# Antibody substitutions at a basic surface of a DUF2271 protein

The antibody Fv described here covers several strands and neighbouring loops of a DUF2271 domain-containing protein from Pseudomonadota. On this surface, arginines and lysines surround a small hydrophobic patch. All structures and binding outcomes are computed, not measured.

Target sequence: MLLSLPAQLRKYLLVGASLLAFALPAQAKEAVVLVQLNEYNGPEAYFHVYLVNPKGKFDRTLWVSGPDKIWWPDSKRWFGYHSRAREDVDGITGASTAPGARSVMRIDIDPALVDAGYKLRVETSVENADNVQTDAEVDLTKANQRQKIAGTGYVRYIRYKL

Starting Fv: VH: EVQLVQSGAEVKKPGSSVKVSCKASGGSISNVDISWVRQAPGQGLEWMGGIIVPLDLANYAQKFQGRVTITADESTSTAYMELSSLRSEDTAVYYCARKSRNPNTNKVSWGQGTLVTVSS VL: NFMLTQPHSVSESPGKTVTISCTRSSGSIGDDDVYWYQQRPGSAPTTVIYRNYKRPSGVPDRFSGSIDSSSNSASLTISGLKTEDEADYYCQSTDDDLLILVFGGGTKLTVL

Backbone model:
Amino acid sequence: MLLSLPAQLRKYLLVGASLLAFALPAQAKEAVVLVQLNEYNGPEAYFHVYLVNPKGKFDRTLWVSGPDKIWWPDSKRWFGYHSRAREDVDGITGASTAPGARSVMRIDIDPALVDAGYKLRVETSVENADNVQTDAEVDLTKANQRQKIAGTGYVRYIRYKL
Amino acid sequence: EVQLVQSGAEVKKPGSSVKVSCKASGGSISNVDISWVRQAPGQGLEWMGGIIVPLDLANYAQKFQGRVTITADESTSTAYMELSSLRSEDTAVYYCARKSRNPNTNKVSWGQGTLVTVSS
Amino acid sequence: NFMLTQPHSVSESPGKTVTISCTRSSGSIGDDDVYWYQQRPGSAPTTVIYRNYKRPSGVPDRFSGSIDSSSNSASLTISGLKTEDEADYYCQSTDDDLLILVFGGGTKLTVL
Repeated sequence: MLLSLPAQLRKYLLVGASLLAFALPAQAKEAVVLVQLNEYNGPEAYFHVYLVNPKGKFDRTLWVSGPDKIWWPDSKRWFGYHSRAREDVDGITGASTAPGARSVMRIDIDPALVDAGYKLRVETSVENADNVQTDAEVDLTKANQRQKIAGTGYVRYIRYKL
Repeated sequence: EVQLVQSGAEVKKPGSSVKVSCKASGGSISNVDISWVRQAPGQGLEWMGGIIVPLDLANYAQKFQGRVTITADESTSTAYMELSSLRSEDTAVYYCARKSRNPNTNKVSWGQGTLVTVSS
Repeated sequence: NFMLTQPHSVSESPGKTVTISCTRSSGSIGDDDVYWYQQRPGSAPTTVIYRNYKRPSGVPDRFSGSIDSSSNSASLTISGLKTEDEADYYCQSTDDDLLILVFGGGTKLTVL
């Protein structure tokens, strides 16, 4: 197809491709999320980090701390969202997190979501204990970067960097 | 076991700057805090500042605010402390300390110290 | 900011027990983790207690840490005192933000 085009038109297509390649280096969108757990008494926690859109609805899962799917339904609100959305969380699932430990996640966040009414939310579950459906929640803003955001249950605090 | 190896001793003139390095081996600094602590001859330990490495978030003791800069390079597992406008009272051994919050493996690891002598 | 106050020196005989105090000037001692470091002359500090009462691997169980909310203090206790325990000892508290650390002034332990 392109080989049948006039030379001037091929030149414009090459320039267009160069501009597209120039527009695609948006890979500096890596965010860091840090979750610090309290020194609670009990087994390791499963927690799920996800986005909530400006209307308060589930957007997508960002990270799953806890690899064994048999335990995921204990995080009831997140699991309901995840299941209905039919998400593929391969590549964003890691180990469970011990009491008092810190988990650091490096995740991609679209810059268009920053200062746009989105929130990060954490749901946490621990075997033989109540889950905490909103263990942490914070507006996804430039102003909240690196700020210590207190948790409500198993989470001591979270921080993030965009 | 993580080991911290600091750069060698330095002799500096008043008004100059020094930059001390602290390289971790046997582990990464990607999920740790690094603190810088100094000890003048015959004196106690004095915290200068620290950094939460994954957040690139540094904070400094008020005494050193404006003269100290703490940075980290995760790709080389190396932290740095730079102290400017040196005075004779800045003569001290400078230590880095690595702190992990993992309760199952955690102790604070200390570098060997770097002697900085400030004299005319 | 708060301060941590330690006695300047303590002494005790071999085989006995010594306790080194670390008193917090404001806020609760229980709000932040306490660390204890041992430093022998000419050497870097080493950790003997972390997070109030935990011992790193290789630290003898005769070293113990404790917290006393009523006196707003932490303590390092060394039982079965040995001449090799003669050193300077520092307490340190850490803010949850990890951005502010406070060291005590240090205590010289002499084993007579």

Numbering is sequential along each chain, with binder residues marked heavy or light. Each mutant is built on and compared with the baseline, the best design so far.

## 1. Heavy Asn31→Gln, heavy Ile52→Met and light Asp97→Trp

Heavy Asn31 (CDR-H1) rests on target Val104, and heavy Ile52 (CDR-H2) grazes target Leu34, Arg102 and Arg159. Light Asp97 (CDR-L3) forms salt bridges with target Lys148 and Arg159.

Carrying these substitutions, the modelled complex appears far less stable than the baseline. No reliable pose emerges. Trading a carboxylate for a bulky indole beside basic residues may contribute, but that change is not isolated.

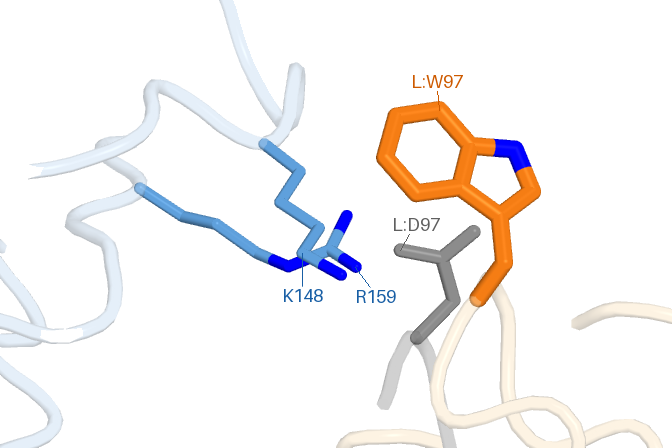
Light Asp97→Trp is overlaid on the baseline pose near target Lys148 and Arg159, with the old side chain gray, the new one orange and target residues blue. Only one of the repeated predictions is pictured each time, with dashes for its possible hydrogen bonds; some don't hold up in repeat predictions, and the text doesn't count them.

## 2. Light Asp33→Ser

Light Asp33 (CDR-L1) has no persistent contact with the target.

The substitution probably improves binding, according to the prediction, and is carried forward. The serine hydrogen-bonds to target Glu39, and light Asp32 gains a salt bridge with target Arg156. Heavy Pro54 and Leu57 also add contacts. A neutral hydroxyl likely suits the nearby glutamate better than another negative charge does.

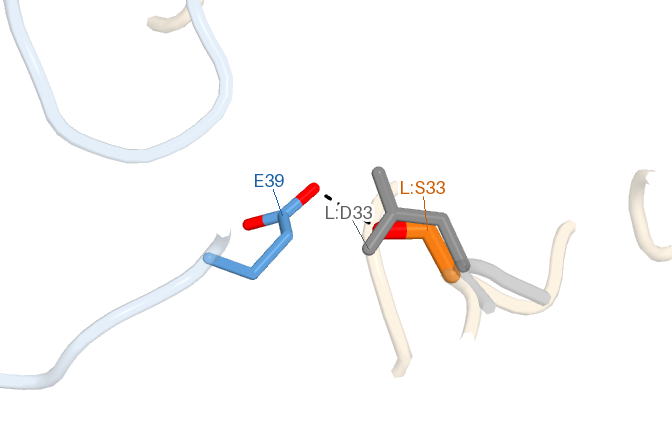
Light Asp33→Ser is shown beside target Glu39, with the old binder overlaid on the new pose.

## 3. Heavy Pro54→Asn, light Arg51→Lys and light Asp96→Phe

Heavy Pro54 (CDR-H2) lies against target Val104 and makes a backbone hydrogen bond with target Lys161. Light Arg51 (CDR-L2) pairs with target Glu39, and light Asp96 (CDR-L3) with target Lys148.

Per the model, binding moves sharply downward from the baseline. The mutant cannot be placed with confidence. Lysine preserves the positive charge, so lost proline packing or lost aspartate charge seem likelier causes, though any of the three could matter.

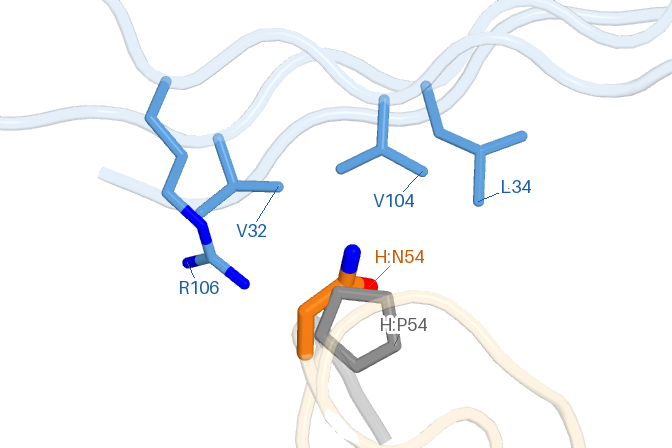
Heavy Pro54→Asn is overlaid on the baseline pose near target Val32, Leu34, Val104 and Arg106.

## 4. Heavy Pro54→Trp and light Ser33→Asn

Heavy Pro54 sits on target Val104, while light Ser33 hydrogen-bonds to target Glu39.

In terms of predicted binding, the pair is a large step backward from the baseline. Its new contacts are uncertain. Tryptophan may crowd the patch, or the loop may need proline's rigidity, but the light substitution could share the blame.

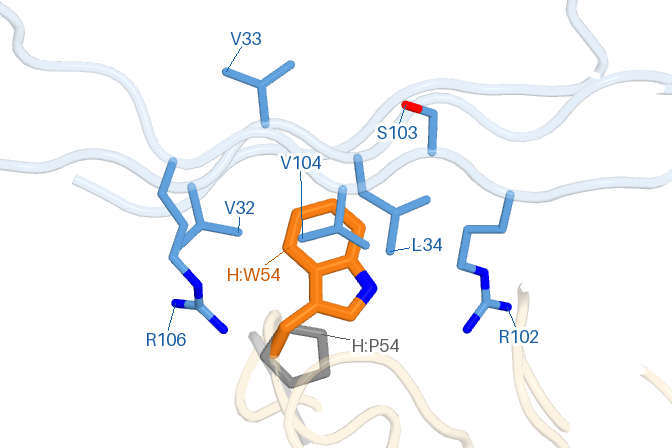
Heavy Pro54→Trp is overlaid on the baseline pose near target Val32, Leu34, Arg102 and Val104.

## 5. Heavy Asp56→Lys and light Arg51→Ile

Heavy Asp56 (CDR-H2) brushes target Arg146. Light Arg51 bridges to target Glu39 and hydrogen-bonds to the backbone of target Pro99.

With both substitutions, the computed complex appears much less stable than the baseline and has no dependable pose. Both plausibly spoil charge matching: one puts lysine near an arginine, and the other takes a partner from a glutamate.

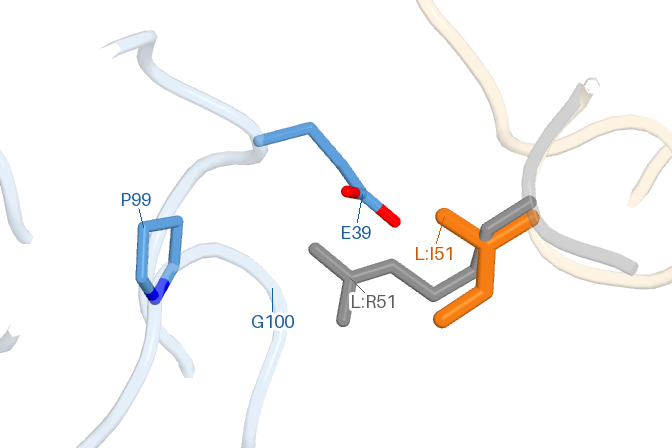
Light Arg51→Ile is overlaid on the baseline pose near target Glu39, Pro99 and Gly100.

## 6. Heavy Ile52→Glu, heavy Leu55→Gln and light Arg51→Phe

Heavy Leu55 (CDR-H2) nestles among target Val32, Leu34, Arg159 and Tyr160, with heavy Ile52 at the edge of that patch. Light Arg51 pairs with target Glu39.

These substitutions are predicted to impair binding severely, and the baseline stays. The binding geometry is unresolved. Polar groups at the hydrophobic patch and the missing salt bridge are both reasonable explanations.

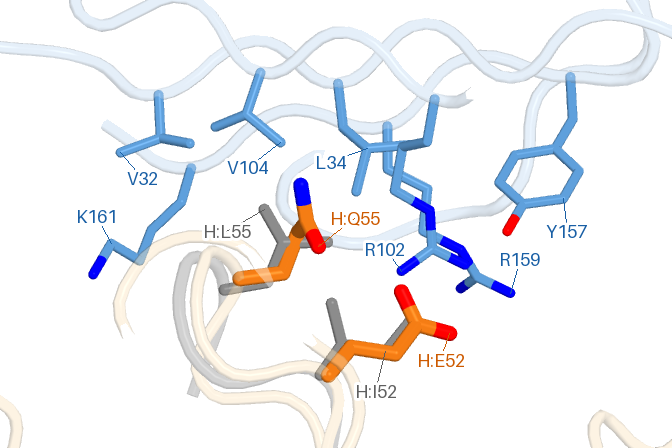
Heavy Leu55→Gln and Ile52→Glu are overlaid on the baseline pose near target Val32, Leu34, Arg102 and Arg159.

## 7. Heavy Leu55→Glu

Besides filling the hydrophobic patch, heavy Leu55 makes a backbone hydrogen bond with target Arg146.

Modelled binding falls far below the baseline, and no convincing pose is found. This substitution is enough by itself to cause the loss. Despite the surrounding positive charge, the site probably needs a nonpolar side chain, since burying a carboxylate against valine and leucine is costly.

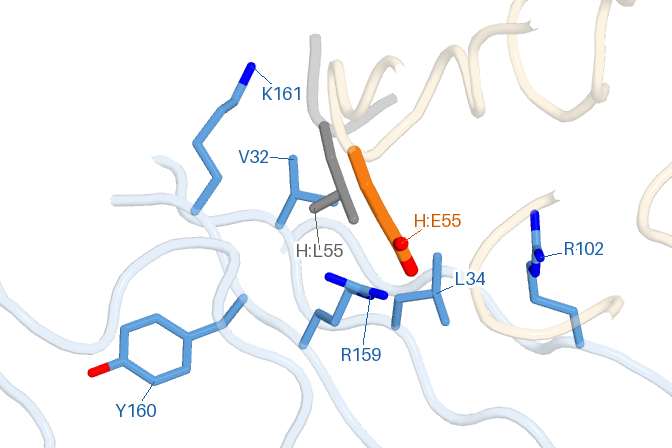
Heavy Leu55→Glu is overlaid on the baseline pose near target Val32, Leu34, Arg159 and Tyr160.

## 8. Heavy Asn104→Arg and heavy Asn106→Phe

Neither of these CDR-H3 asparagines touches the target consistently.

For predicted binding, the pair is an improvement over the baseline, and both are carried forward. The arginine forms a salt bridge with target Glu44 and a hydrogen bond with target Ser96. The phenylalanine lies on target Gly100 and Ala101, while heavy Pro103 gains contact with target Thr97. The larger side chains likely reach loop surfaces that asparagine cannot.

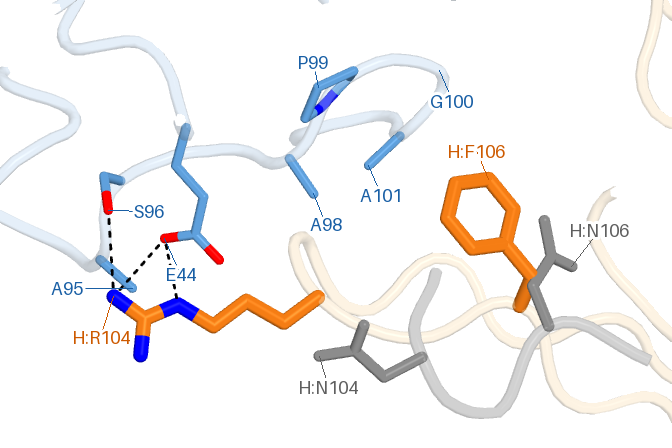
Heavy Asn104→Arg and Asn106→Phe are shown with target Glu44, Ser96, Gly100 and Ala101.

## 9. Heavy Ile52→Gln and heavy Asn102→Asp

Heavy Ile52 skims target Leu34 and Arg102. Heavy Asn102 (CDR-H3) just reaches target Ala101 and Arg102.

Carrying this pair, the predicted complex appears far less stable than the baseline. The glutamine makes only glancing contacts, the aspartate makes no lasting ones, and heavy Pro103 loses its packing against target Thr97. These small differences do not explain so large a drop.

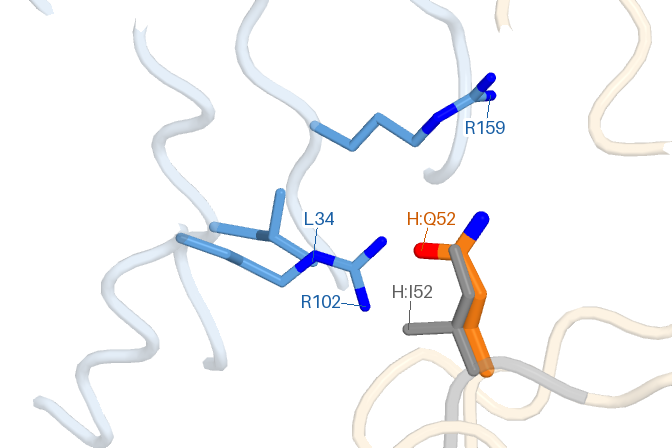
Heavy Ile52→Gln is shown with target Leu34, Arg102 and Arg159.

## 10. Light Asn52→Phe

Light Asn52 (CDR-L2) has no regular partner on the target.

The substitution probably makes no real difference to computed binding, so the baseline is unchanged. The ring leans on target Glu39 and heavy Phe106 reaches target Ala98, but light Asp97 loses packing against target Lys148. The gains and loss may cancel.

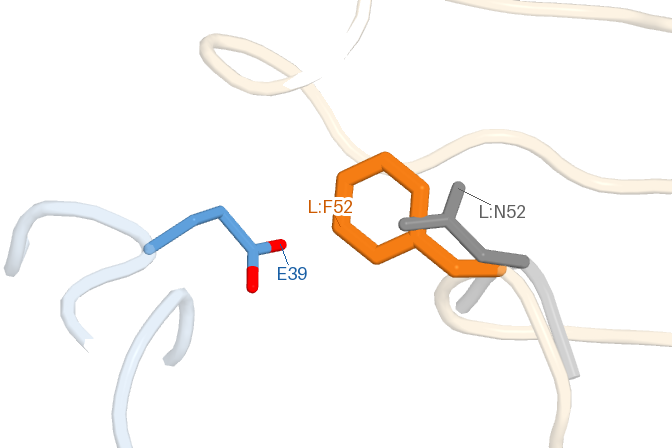
Light Asn52→Phe is shown with target Glu39.

## 11. Heavy Ile52→Thr and heavy Pro54→Ile

Heavy Ile52 borders target Leu34 and Arg102, and heavy Pro54 contacts target Val104 and Lys161.

Per the model, binding moves steeply downward from the baseline, leaving no trustworthy pose. Isoleucine keeps heavy position 54 nonpolar, which hints that proline's shape matters. However, every replacement at either position comes with other substitutions, so their separate roles remain open.

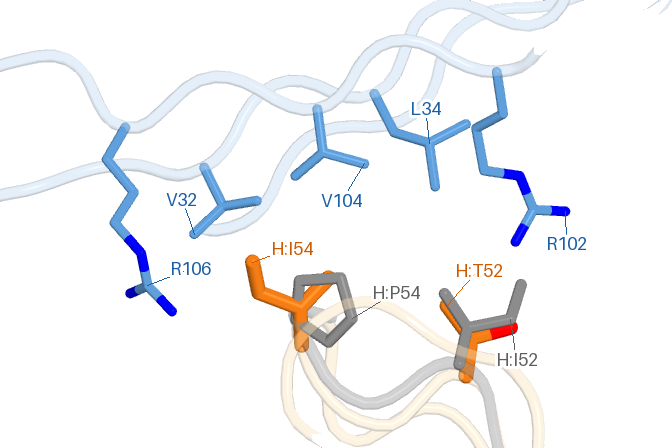
Heavy Ile52→Thr and Pro54→Ile are shown with target Val32, Leu34, Arg102 and Val104.

## 12. Heavy Lys99→Phe, heavy Ser100→Glu and light Asn52→Phe

Heavy Lys99 and Ser100 (CDR-H3), like light Asn52, make no sustained target contact.

In terms of expected binding, this set is a large improvement over the baseline, and all three are carried forward. Light Phe52 rests on target Glu39, while the new heavy residues still lack steady partners. Heavy Arg104 gains a hydrogen bond to the backbone of target Ser96. Light Ser33 loses its bond to target Glu39, and light Asp97 its salt bridge to target Lys148.

Because light Asn52→Phe alone is about neutral, the heavy substitutions probably contribute, perhaps by shaping CDR-H3. The contacts do not account for the size of the gain.

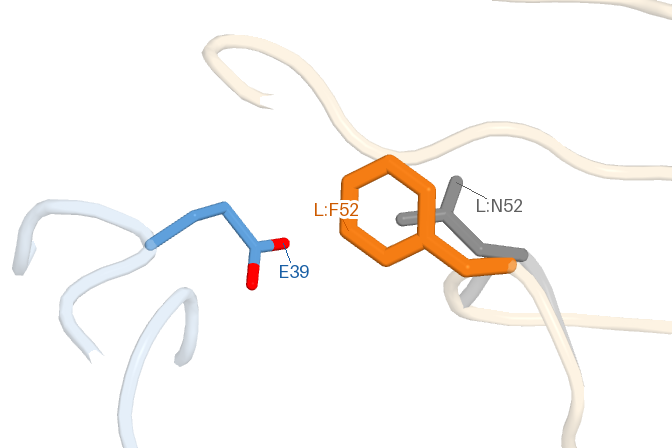
Light Asn52→Phe is shown beside target Glu39.

## 13. Heavy Arg104→Phe

Heavy Arg104 lies along target Glu44, forms a salt bridge with it and hydrogen-bonds to target Ser96.

The substitution is predicted to impair binding, so the baseline keeps arginine. The ring settles on target Ala95, heavy Asp56 gains a backbone hydrogen bond with target Arg146, and heavy Pro103 loses packing against target Ser103. Nonpolar contact apparently cannot replace the arginine's charge pairing and hydrogen bonds.

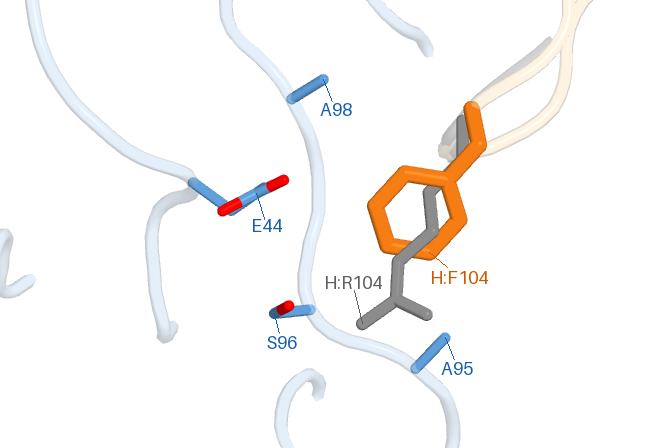
Heavy Arg104→Phe is shown with target Glu44, Ala95, Ser96 and Ala98.

## 14. Heavy Leu55→Asn and heavy Pro103→Val

Heavy Leu55 occupies the hydrophobic patch. Heavy Pro103 (CDR-H3) touches target Thr97 and Ser103 and shares a backbone hydrogen bond with target Ala98.

With these substitutions, the modelled complex appears much less stable than the baseline, and its arrangement is uncertain. The loss fits the other polar replacements of heavy Leu55, although removing the proline may also loosen CDR-H3.

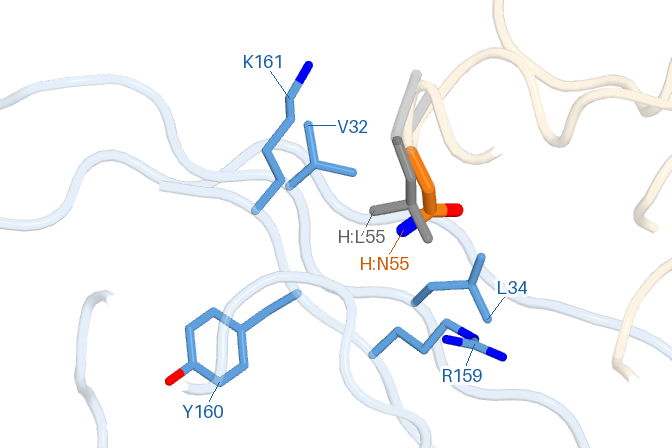
Heavy Leu55→Asn is overlaid on the baseline pose near target Val32, Leu34, Arg159 and Tyr160.

## What the target wants from a binder

Mutant 12 ranks best overall, with predicted binding far better than the start. It carries heavy Lys99→Phe, Ser100→Glu, Asn104→Arg and Asn106→Phe, plus light Asp33→Ser and Asn52→Phe.

Final Fv: VH: EVQLVQSGAEVKKPGSSVKVSCKASGGSISNVDISWVRQAPGQGLEWMGGIIVPLDLANYAQKFQGRVTITADESTSTAYMELSSLRSEDTAVYYCARFERNPRTFKVSWGQGTLVTVSS VL: NFMLTQPHSVSESPGKTVTISCTRSSGSIGDDSVYWYQQRPGSAPTTVIYRFYKRPSGVPDRFSGSIDSSSNSASLTISGLKTEDEADYYCQSTDDDLLILVFGGGTKLTVL

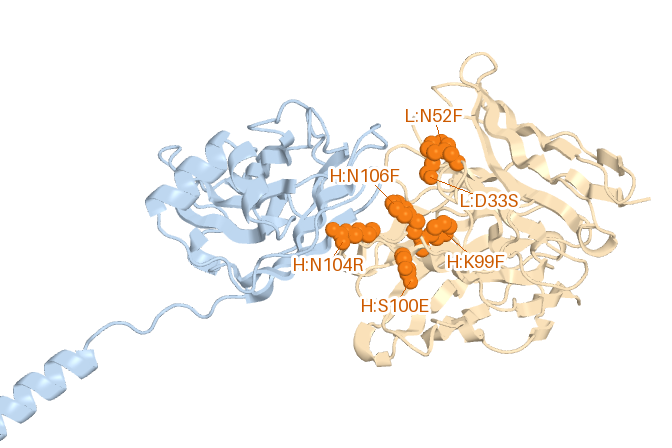
The final complex shows the target in pale blue, the binder in pale orange and side chains that differ from the start as orange spheres.

The predictions favor a nonpolar side chain at heavy 55, where leucine meets target Val32, Leu34 and Tyr160, and arginine at heavy 104, facing target Glu44 and Ser96. Near target Glu39, they prefer serine to aspartate at light 33. Single substitutions support each of these choices.

On the less direct evidence of combined substitutions and modelled contacts, they also favor keeping heavy Ile52, Pro54 and Pro103, an aromatic ring at heavy 106 over the target's small loop residues, and heavy Phe99 and Glu100 together with light Phe52. Around the rim, charges are complementary: heavy Asp33 and Glu74 and light Asp32, Asp96 and Asp97 meet target arginines, while light Arg51 meets target Glu39.

The predictions argue against polar residues in the hydrophobic patch, however basic its surroundings, and against trading a paired charge for hydrophobic bulk.